# An antibody Fv against a mycobacterial DUF4333 domain

An aspartate on a loop, ringed by antibody side chains in the starting model, marks this site on the DUF4333 domain-containing protein of *Mycobacteroides abscessus*. Nearby lie a helix and a partly hydrophobic strand surface.

Target: MRTLPKEQAEMLAKQRIEDATGTKFDSLVCNGPLDAIVGATQRCVLIANGEKAGVTLTTTKIEGDKINFDAEVDDHRLPG

Starting Fv: VH: EVQLQQSGPELVKPGASVKVSCKASGYTATFYFMYWVKQNHGESLEWIAYIQNFVDKTFYNQKFQGKATVTLDKSSSTAFMHLNSLTSEDSAVYYCARKTFTSQFWGQGTLVTVSA VL: QAVVTQESALTTSPGETVTLTCRSSTGDVAGKYYANWVQEKPDHLFSGLIGVYSKRFPGVPARFSGSLTGDKAVLTITGAQTEDEAIYFCALEHNNVVVFGGGTKLTVL

Structure prediction before any mutation:
Amino acid sequence: MRTLPKEQAEMLAKQRIEDATGTKFDSLVCNGPLDAIVGATQRCVLIANGEKAGVTLTTTKIEGDKINFDAEVDDHRLPG
Amino acid sequence: EVQLQQSGPELVKPGASVKVSCKASGYTATFYFMYWVKQNHGESLEWIAYIQNFVDKTFYNQKFQGKATVTLDKSSSTAFMHLNSLTSEDSAVYYCARKTFTSQFWGQGTLVTVSA
Amino acid sequence: QAVVTQESALTTSPGETVTLTCRSSTGDVAGKYYANWVQEKPDHLFSGLIGVYSKRFPGVPARFSGSLTGDKAVLTITGAQTEDEAIYFCALEHNNVVVFGGGTKLTVL
Repeated sequence: MRTLPKEQAEMLAKQRIEDATGTKFDSLVCNGPLDAIVGATQRCVLIANGEKAGVTLTTTKIEGDKINFDAEVDDHRLPG
Repeated sequence: EVQLQQSGPELVKPGASVKVSCKASGYTATFYFMYWVKQNHGESLEWIAYIQNFVDKTFYNQKFQGKATVTLDKSSSTAFMHLNSLTSEDSAVYYCARKTFTSQFWGQGTLVTVSA
Repeated sequence: QAVVTQESALTTSPGETVTLTCRSSTGDVAGKYYANWVQEKPDHLFSGLIGVYSKRFPGVPARFSGSLTGDKAVLTITGAQTEDEAIYFCALEHNNVVVFGGGTKLTVL
């Protein structure tokens, strides 16, 4: 099954969130890769200054070799 | 649901200072931005500043450098804006707004009137 | 320093589609700016409409949609209603600087 590898998903999702908000964050860590299937999801954690928020990546479109996705950040804090 | 309650109207003399508060109630988001906005004569909007709660950074419109100081008390979920050396040009309605990745809520506004 | 320009006023009718625009003086909006749209109704009632990724905020009617193209941000109201009569502001954000447009007064007759 074709995927966006974990490390690429992490880098691209962090960059997308930073671009969309004009804000820098410390890191984004995913549970695994993102499947190249429209509607597939992956859960990740966005980290800044020791605070953590959940992020959901959702595959939205496949354009040849490019896997397009949304990166949506949870509003509430993750447990410790 | 998030609600933003601002402090009441202020009537002050030229040269005075004022401190406007903005208390958020409802749920707390991990990452949010607290904005302050000036509405001139009920029409145009000017961004004053915002605070990022997650890195304790504040960003100001250059026009308001030295005029406005904004702070955030995370424990009470209350933002503050201090305006100094007031003139008649500072007479306006001032709004706070809280933005997250999925929401944007505005306070009801605080009227500041600077009159001799 | 960027200047953000909006139509000062637009008139439409119930059921019609209306498009509001928001342009940066630097001439490039898509790929540079985070754009958001805010509605002001009478008595200074401000509500966020469109935010990150040009998405509607929860609770905003589906007739509102946002997009970014080349030199502008666009708010579209598909099937305008009389309660949509309001002032609409865009705000463009880049490098921790926020600039509001002058606002568009929408009249629905």

Every structure and outcome here was computed, and none was measured. Residues labelled VH or VL belong to the antibody, numbered sequentially along each chain, and unlabelled residues belong to the target. Each design was compared with the baseline, the best design up to that point.

## The CDR-H1 and light-chain contacts

The first design combined VH T28D + VL N96H. VH Thr28 grazed Asp75, and VL Asn96 hydrogen-bonded to the Gly22 backbone. Predicted binding strength shrank sharply. No reliable pose emerged, leaving the cause unclear.

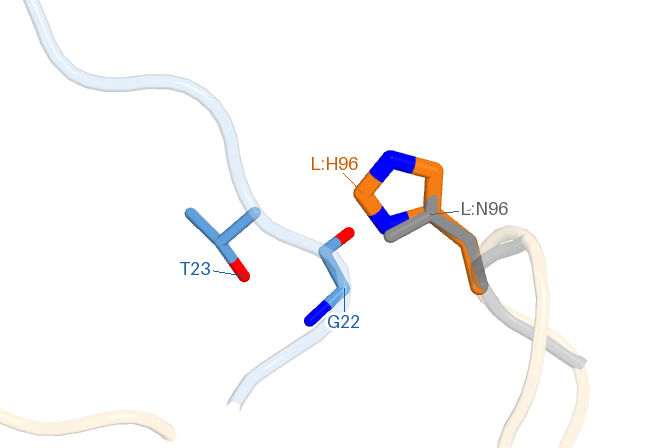
VL N96H overlaid on the baseline pose near Gly22 and Thr23, with the old side chain gray, the new one orange and the target blue. These views use one predicted model apiece and draw its polar contacts as dashes; the text follows the consensus of the predictions, so the two can differ.

In VH A29I + VL Y53F, the original alanine touched Asp75, while the tyrosine lay against Arg16 and Ala20 and hydrogen-bonded to the Ala71 backbone. In silico, affinity declined steeply. The pose was uncertain, but removing the hydroxyl or crowding Asp75 could have been responsible.

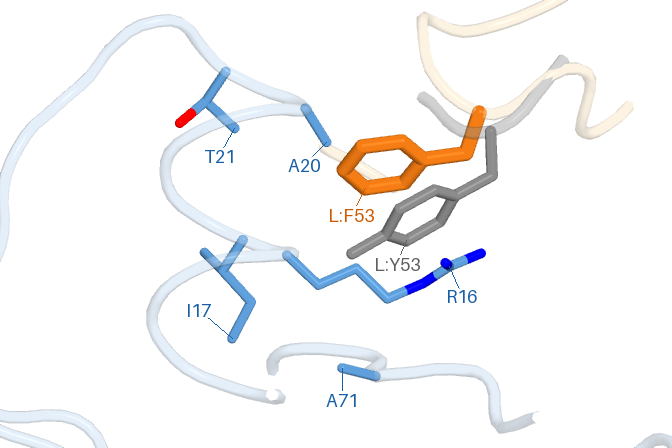
VL Y53F overlaid on the baseline pose near Arg16, Ala20 and Ala71.

VH F31I + VL Y34W replaced a phenylalanine nestled among Phe25, Leu46, Ala48, Glu51 and Ala53, and a tyrosine touching Ala20. The predicted outcome was a large loss, without a dependable pose. Isoleucine may have filled the hydrophobic patch less well than a flat ring.

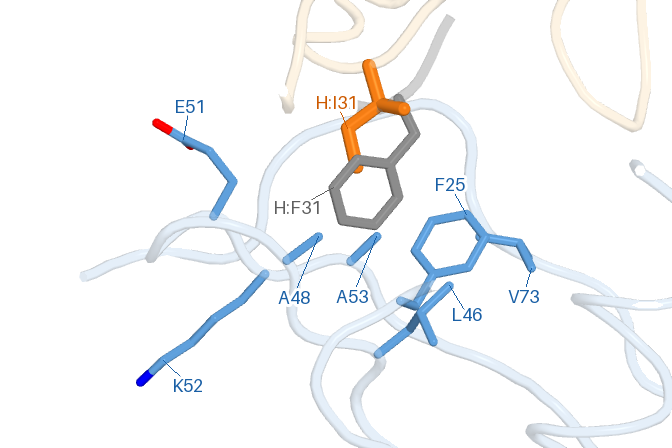
VH F31I overlaid on the baseline pose near Phe25, Leu46 and Ala53.

## The Phe25 patch and the Asp75 loop

VH V55I + VH S103H altered residues that only brushed Asn49 and Asp75, respectively. The pair greatly strengthened the modelled interaction and became the baseline. VH Ile55 reached Thr23 and Phe25, VH Phe31 gained Val73, and VH Phe54 gained Leu46, while VH His103 remained marginal. Better hydrophobic packing was a plausible reason, although neither mutation was tried alone.

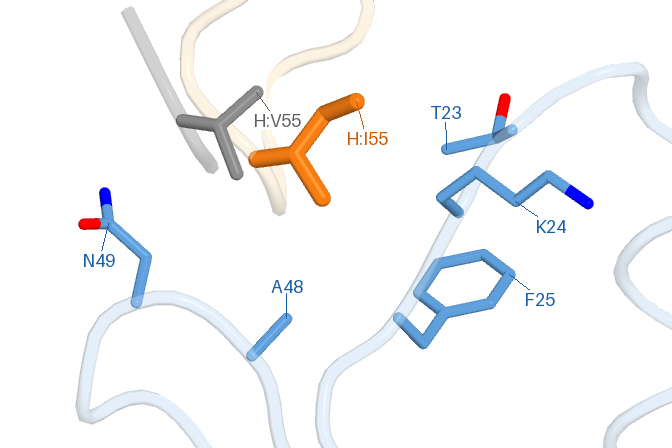
VH V55I beside Thr23, Phe25 and Asn49.

VH T100P + VH T102D removed threonines that both hydrogen-bonded to Asp75. The binder was predicted to hold the target far less firmly, and no credible pose resulted. Proline cannot donate a hydrogen bond, and aspartate would probably repel the target's carboxylate.

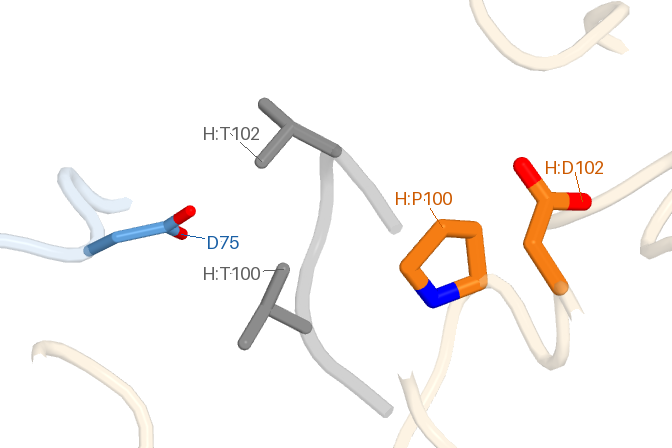
VH T100P + VH T102D overlaid on the baseline pose near Asp75.

Before VH Y27W + VH F33L, the tyrosine rested against Asp75 and His76, and the phenylalanine against Thr21. Computed binding strength fell. VH Trp27 added Arg77 and a hydrogen bond to the His76 backbone, but VH Leu33 made no lasting contact. Losing the ring at Thr21 may have outweighed those gains.

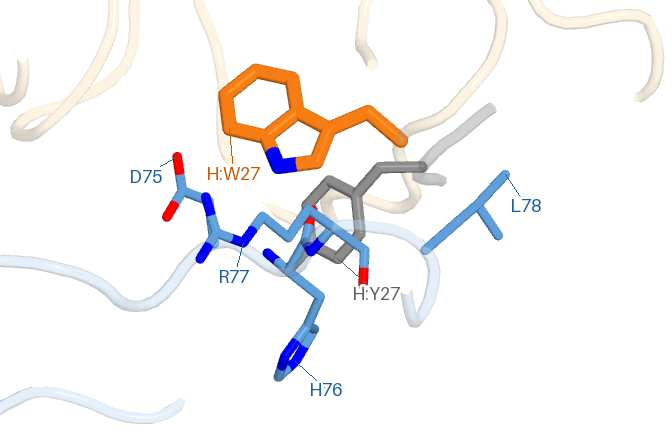
VH Y27W beside Asp75, His76 and Arg77.

VH Q52F + VH T102R changed a glutamine that skimmed Thr23 and a threonine hydrogen-bonded to Asp75. Predicted affinity improved, and both mutations entered the baseline. VH Phe52 settled against Thr23 and Phe25, while VH Arg102 formed a salt bridge with Asp74. Either could have helped, since the ring suited the hydrophobic patch and the positive charge suited the acidic stretch.

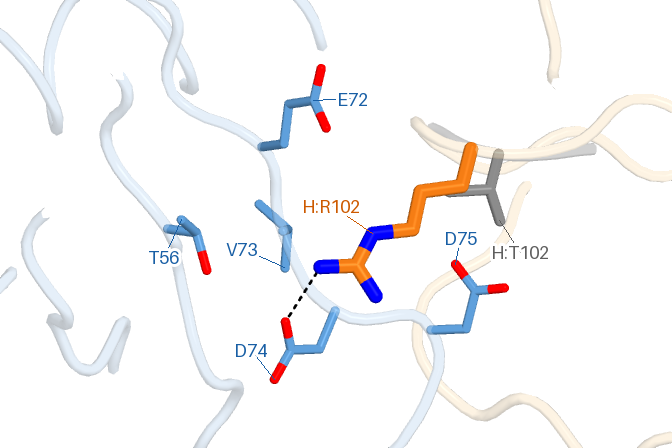
VH T102R beside Glu72, Asp74 and Asp75.

In VH T28D + VH M34L, the threonine had bonded to His76 through its backbone, and the methionine had no persistent target contact. Modelled engagement was essentially unchanged, so the baseline stood. VH Asp28 gained a salt bridge with Arg77, while VH Leu34 stayed out of contact. An ion pair at the rim may barely repay the cost of shedding water.

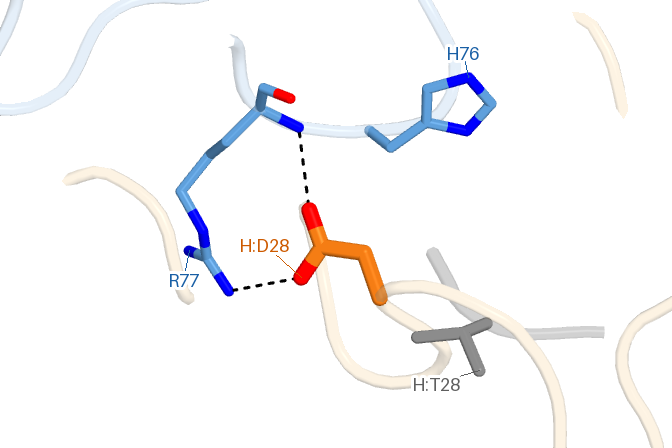
VH T28D beside His76 and Arg77.

## The helix and the turn beyond it

VH F33I + VL N96D replaced the ring against Thr21 and an asparagine hydrogen-bonded to the Thr21 and Gly22 backbone. The predicted interaction weakened greatly. VH Ile33 lost contact, and VL Asp96 only grazed Gly22 and Thr23. Backbone carbonyls at a helix end need hydrogen-bond donors, which may explain why a carboxylate fitted poorly.

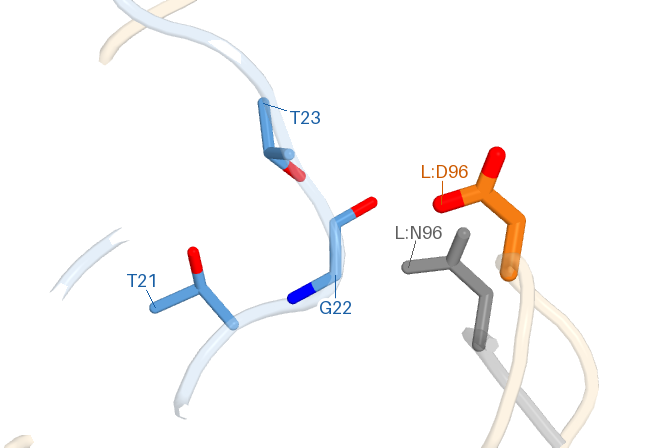
VL N96D beside Thr21, Gly22 and Thr23.

VH F33R + VH F101V exchanged two rings, the first touching Thr21 and the second spanning Ala20, Thr21, Glu72 and Val73. The modelled grip was much looser. VH Arg33 hydrogen-bonded to the Thr21 backbone, but VH Val101 kept only Glu72 and Val73. Valine was probably too short to bridge helix and strand.

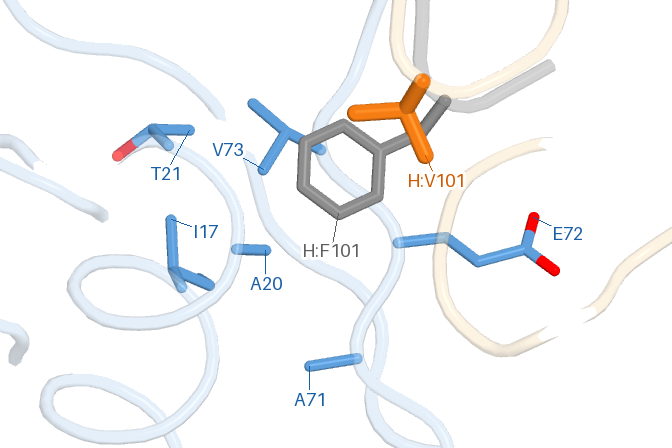
VH F101V among Ala20, Thr21, Glu72 and Val73.

In VH F52Y + VL Y53W, the phenylalanine had covered Thr23 and Phe25, while the tyrosine had touched Asp70 and bonded to the Ala71 backbone. Predicted binding strength dropped heavily. VH Tyr52 traded Thr23 for Thr21, and VL Trp53 contacted Arg16, Ala20 and Ala71 without the hydrogen bond. That missing bond was one plausible cause.

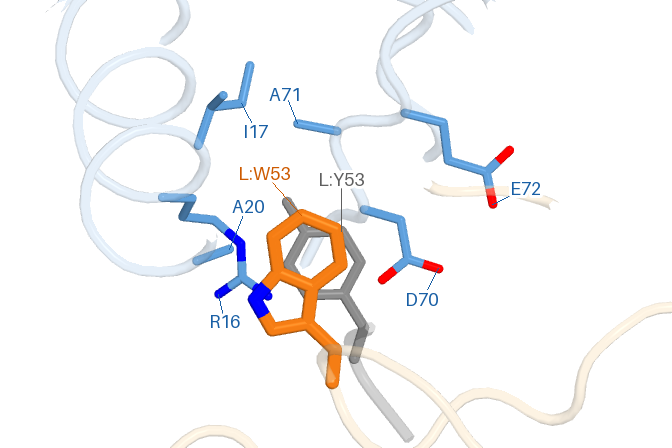
VL Y53W among Arg16, Ala20, Asp70 and Ala71.

## The strand face and its margins

VH F54L + VL Y53L removed a ring lying across Phe25, Glu51, Lys52 and Ala53, along with the tyrosine bonded to Ala71. Computed affinity declined severely, and the pose was unresolved. Leucine offers neither a broad aromatic face nor a hydroxyl, so both positions may have suffered.

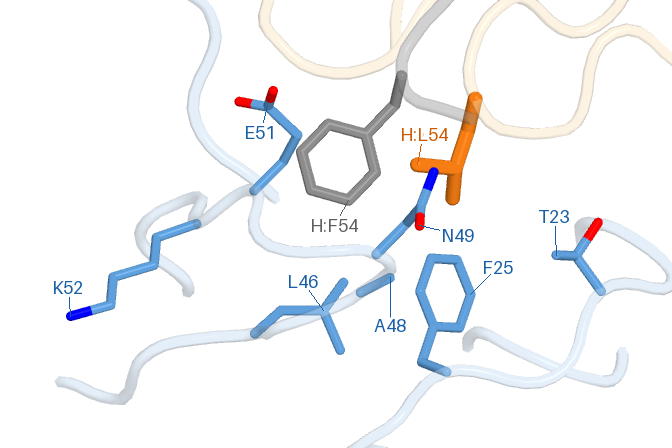
VH F54L overlaid on the baseline pose near Phe25, Glu51 and Lys52.

VH T28V + VL Y34F took the hydroxyls from a threonine bonded to His76 through its backbone and a tyrosine touching Asp19 and Ala20. Predicted engagement stayed about level, and neither mutation was kept. VH Val28 retained the backbone bond and VL Phe34 still met Ala20, suggesting that both hydroxyls were dispensable.

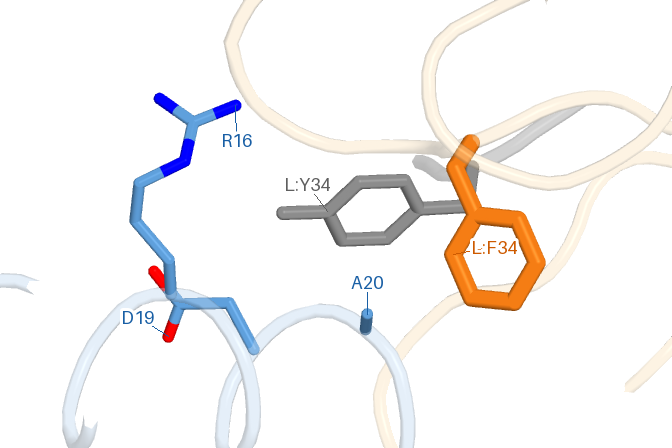
VL Y34F beside Arg16, Asp19 and Ala20.

VH Y27A + VH F31T shortened a tyrosine that bonded to Asp75 and touched His76, and a phenylalanine seated on Phe25, Leu46 and Val73. The modelled interaction was much weaker. VH Ala27 lost contact, and VH Thr31 kept only a backbone bond to Asp75. The small side chains apparently left both surfaces uncovered.

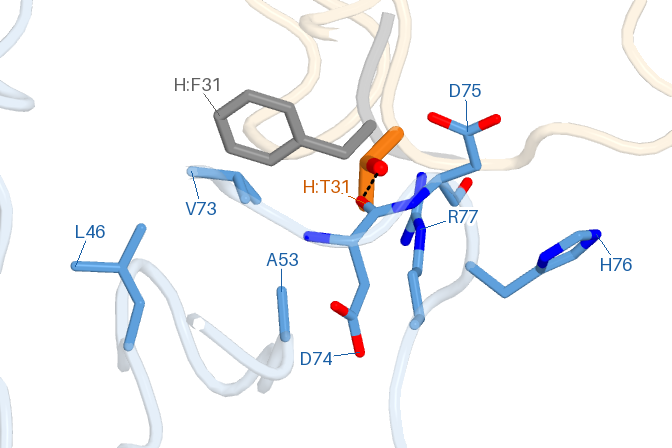
VH F31T near Leu46, Val73 and Asp75.

VH F54H + VL Y34F changed the ring across Phe25 and Glu51 to Ala53, and the tyrosine at Asp19 and Ala20. The binder was predicted to hold far less firmly, with no trustworthy pose. Because VL Y34F had been tolerated on this baseline, suspicion fell on the smaller, more polar histidine.

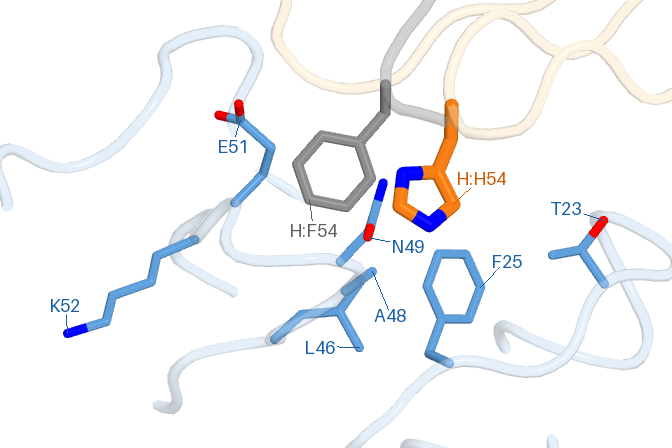
VH F54H overlaid on the baseline pose near Phe25, Leu46 and Glu51.

VH F31H + VH F33S replaced the rings covering Phe25, Leu46 and Val73 on one side and Thr21 on the other. Expected binding strength shrank markedly. VH His31 touched only Asp75, and VH Ser33 had no stable partner. Polar side chains seemed poor substitutes for this nonpolar packing.

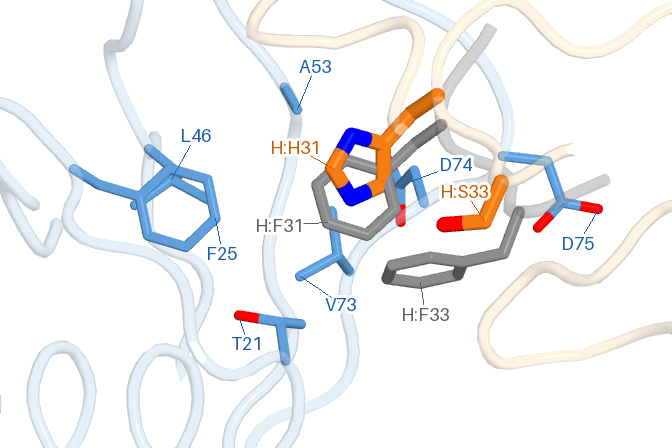
VH F31H + VH F33S near Thr21, Phe25, Leu46 and Asp75.

## The Gly22 turn and the Asp75 region

In VL Y34T + VL N96H, the tyrosine had touched Asp19 and Ala20, and the asparagine had bonded to the Thr21 and Gly22 backbone. In silico, affinity rose, and the pair joined the baseline. VL Thr34 merely brushed Ala20, while VL His96 kept the Gly22 bond and gained one to Thr23. Histidine may have suited this turn, but VL N96H had also appeared in the poorly rated first design, so any benefit probably depended on context.

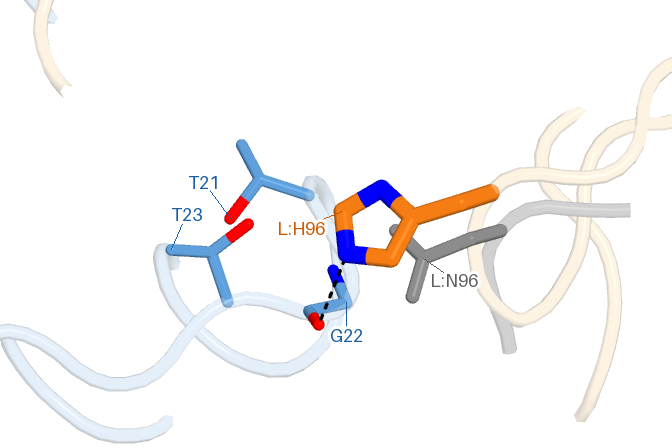
VL N96H beside Thr21, Gly22 and Thr23.

VH F31I + VH T100V altered the ring on Phe25, Leu46, Ala53 and Val73, and the threonine hydrogen-bonded to Asp75. The predicted result was a major loss, with no convincing pose. Valine mimics threonine's shape but lacks its hydroxyl, which may have compounded the loss of the ring.

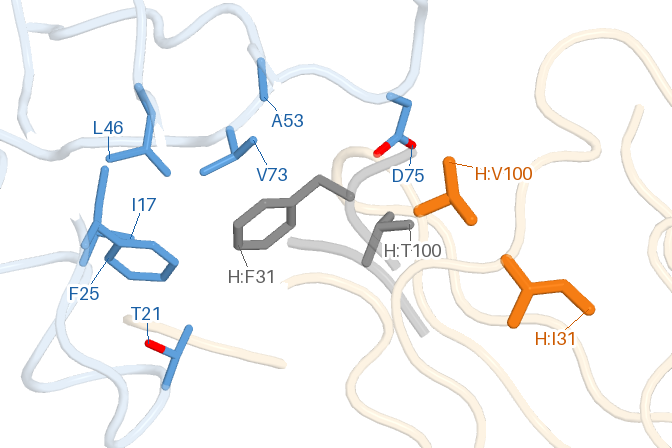
VH F31I + VH T100V overlaid on the baseline pose near Phe25, Val73 and Asp75.

## The assembled interface

The best design carried VH Q52F + V55I + T102R + S103H and VL Y34T + N96H. Its predicted binding far exceeded that of the starting Fv, and its interface was confidently modelled. In that model VH Arg102 paired with Glu72, and VH His103 hydrogen-bonded to Asp75.

Final Fv: VH: EVQLQQSGPELVKPGASVKVSCKASGYTATFYFMYWVKQNHGESLEWIAYIFNFIDKTFYNQKFQGKATVTLDKSSSTAFMHLNSLTSEDSAVYYCARKTFRHQFWGQGTLVTVSA VL: QAVVTQESALTTSPGETVTLTCRSSTGDVAGKYTANWVQEKPDHLFSGLIGVYSKRFPGVPARFSGSLTGDKAVLTITGAQTEDEAIYFCALEHNHVVVFGGGTKLTVL

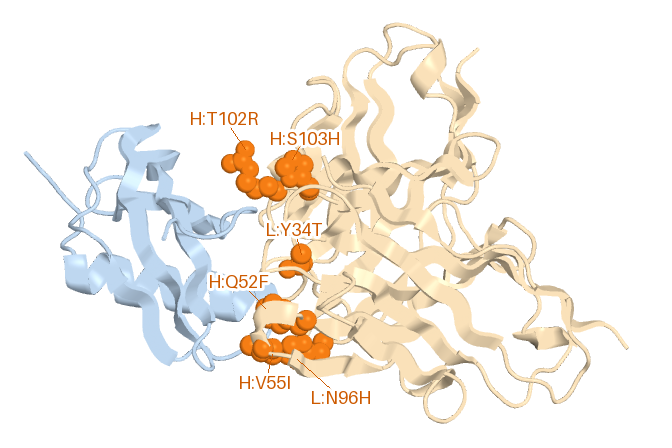
The final complex, with the target pale blue, the binder pale orange and the mutated side chains as orange spheres.

The predictions favored hydrophobic cover around Phe25, supplied by phenylalanines at VH 31, 52 and 54 with isoleucine at VH 55 alongside. They also favored phenylalanines at VH 33 and 101 against Thr21. The acidic stretch from Asp70 to Asp75 suited donors and positive charges: VH Thr100, VH Arg102, VH His103 and the unchanged VL Lys55. Designs that kept VH Tyr27 and VL Tyr53 fared best, and the Gly22 turn accepted a donor at VL 96. VH 28 and VL 34 were more permissive.

Since mutations came in pairs, these preferences remain inferences. The predictions argued against smaller or more polar replacements for the central rings, against removing the hydroxyl at VH 100 or VL 53, and against carboxylates facing Asp75 or the carbonyls at the helix end.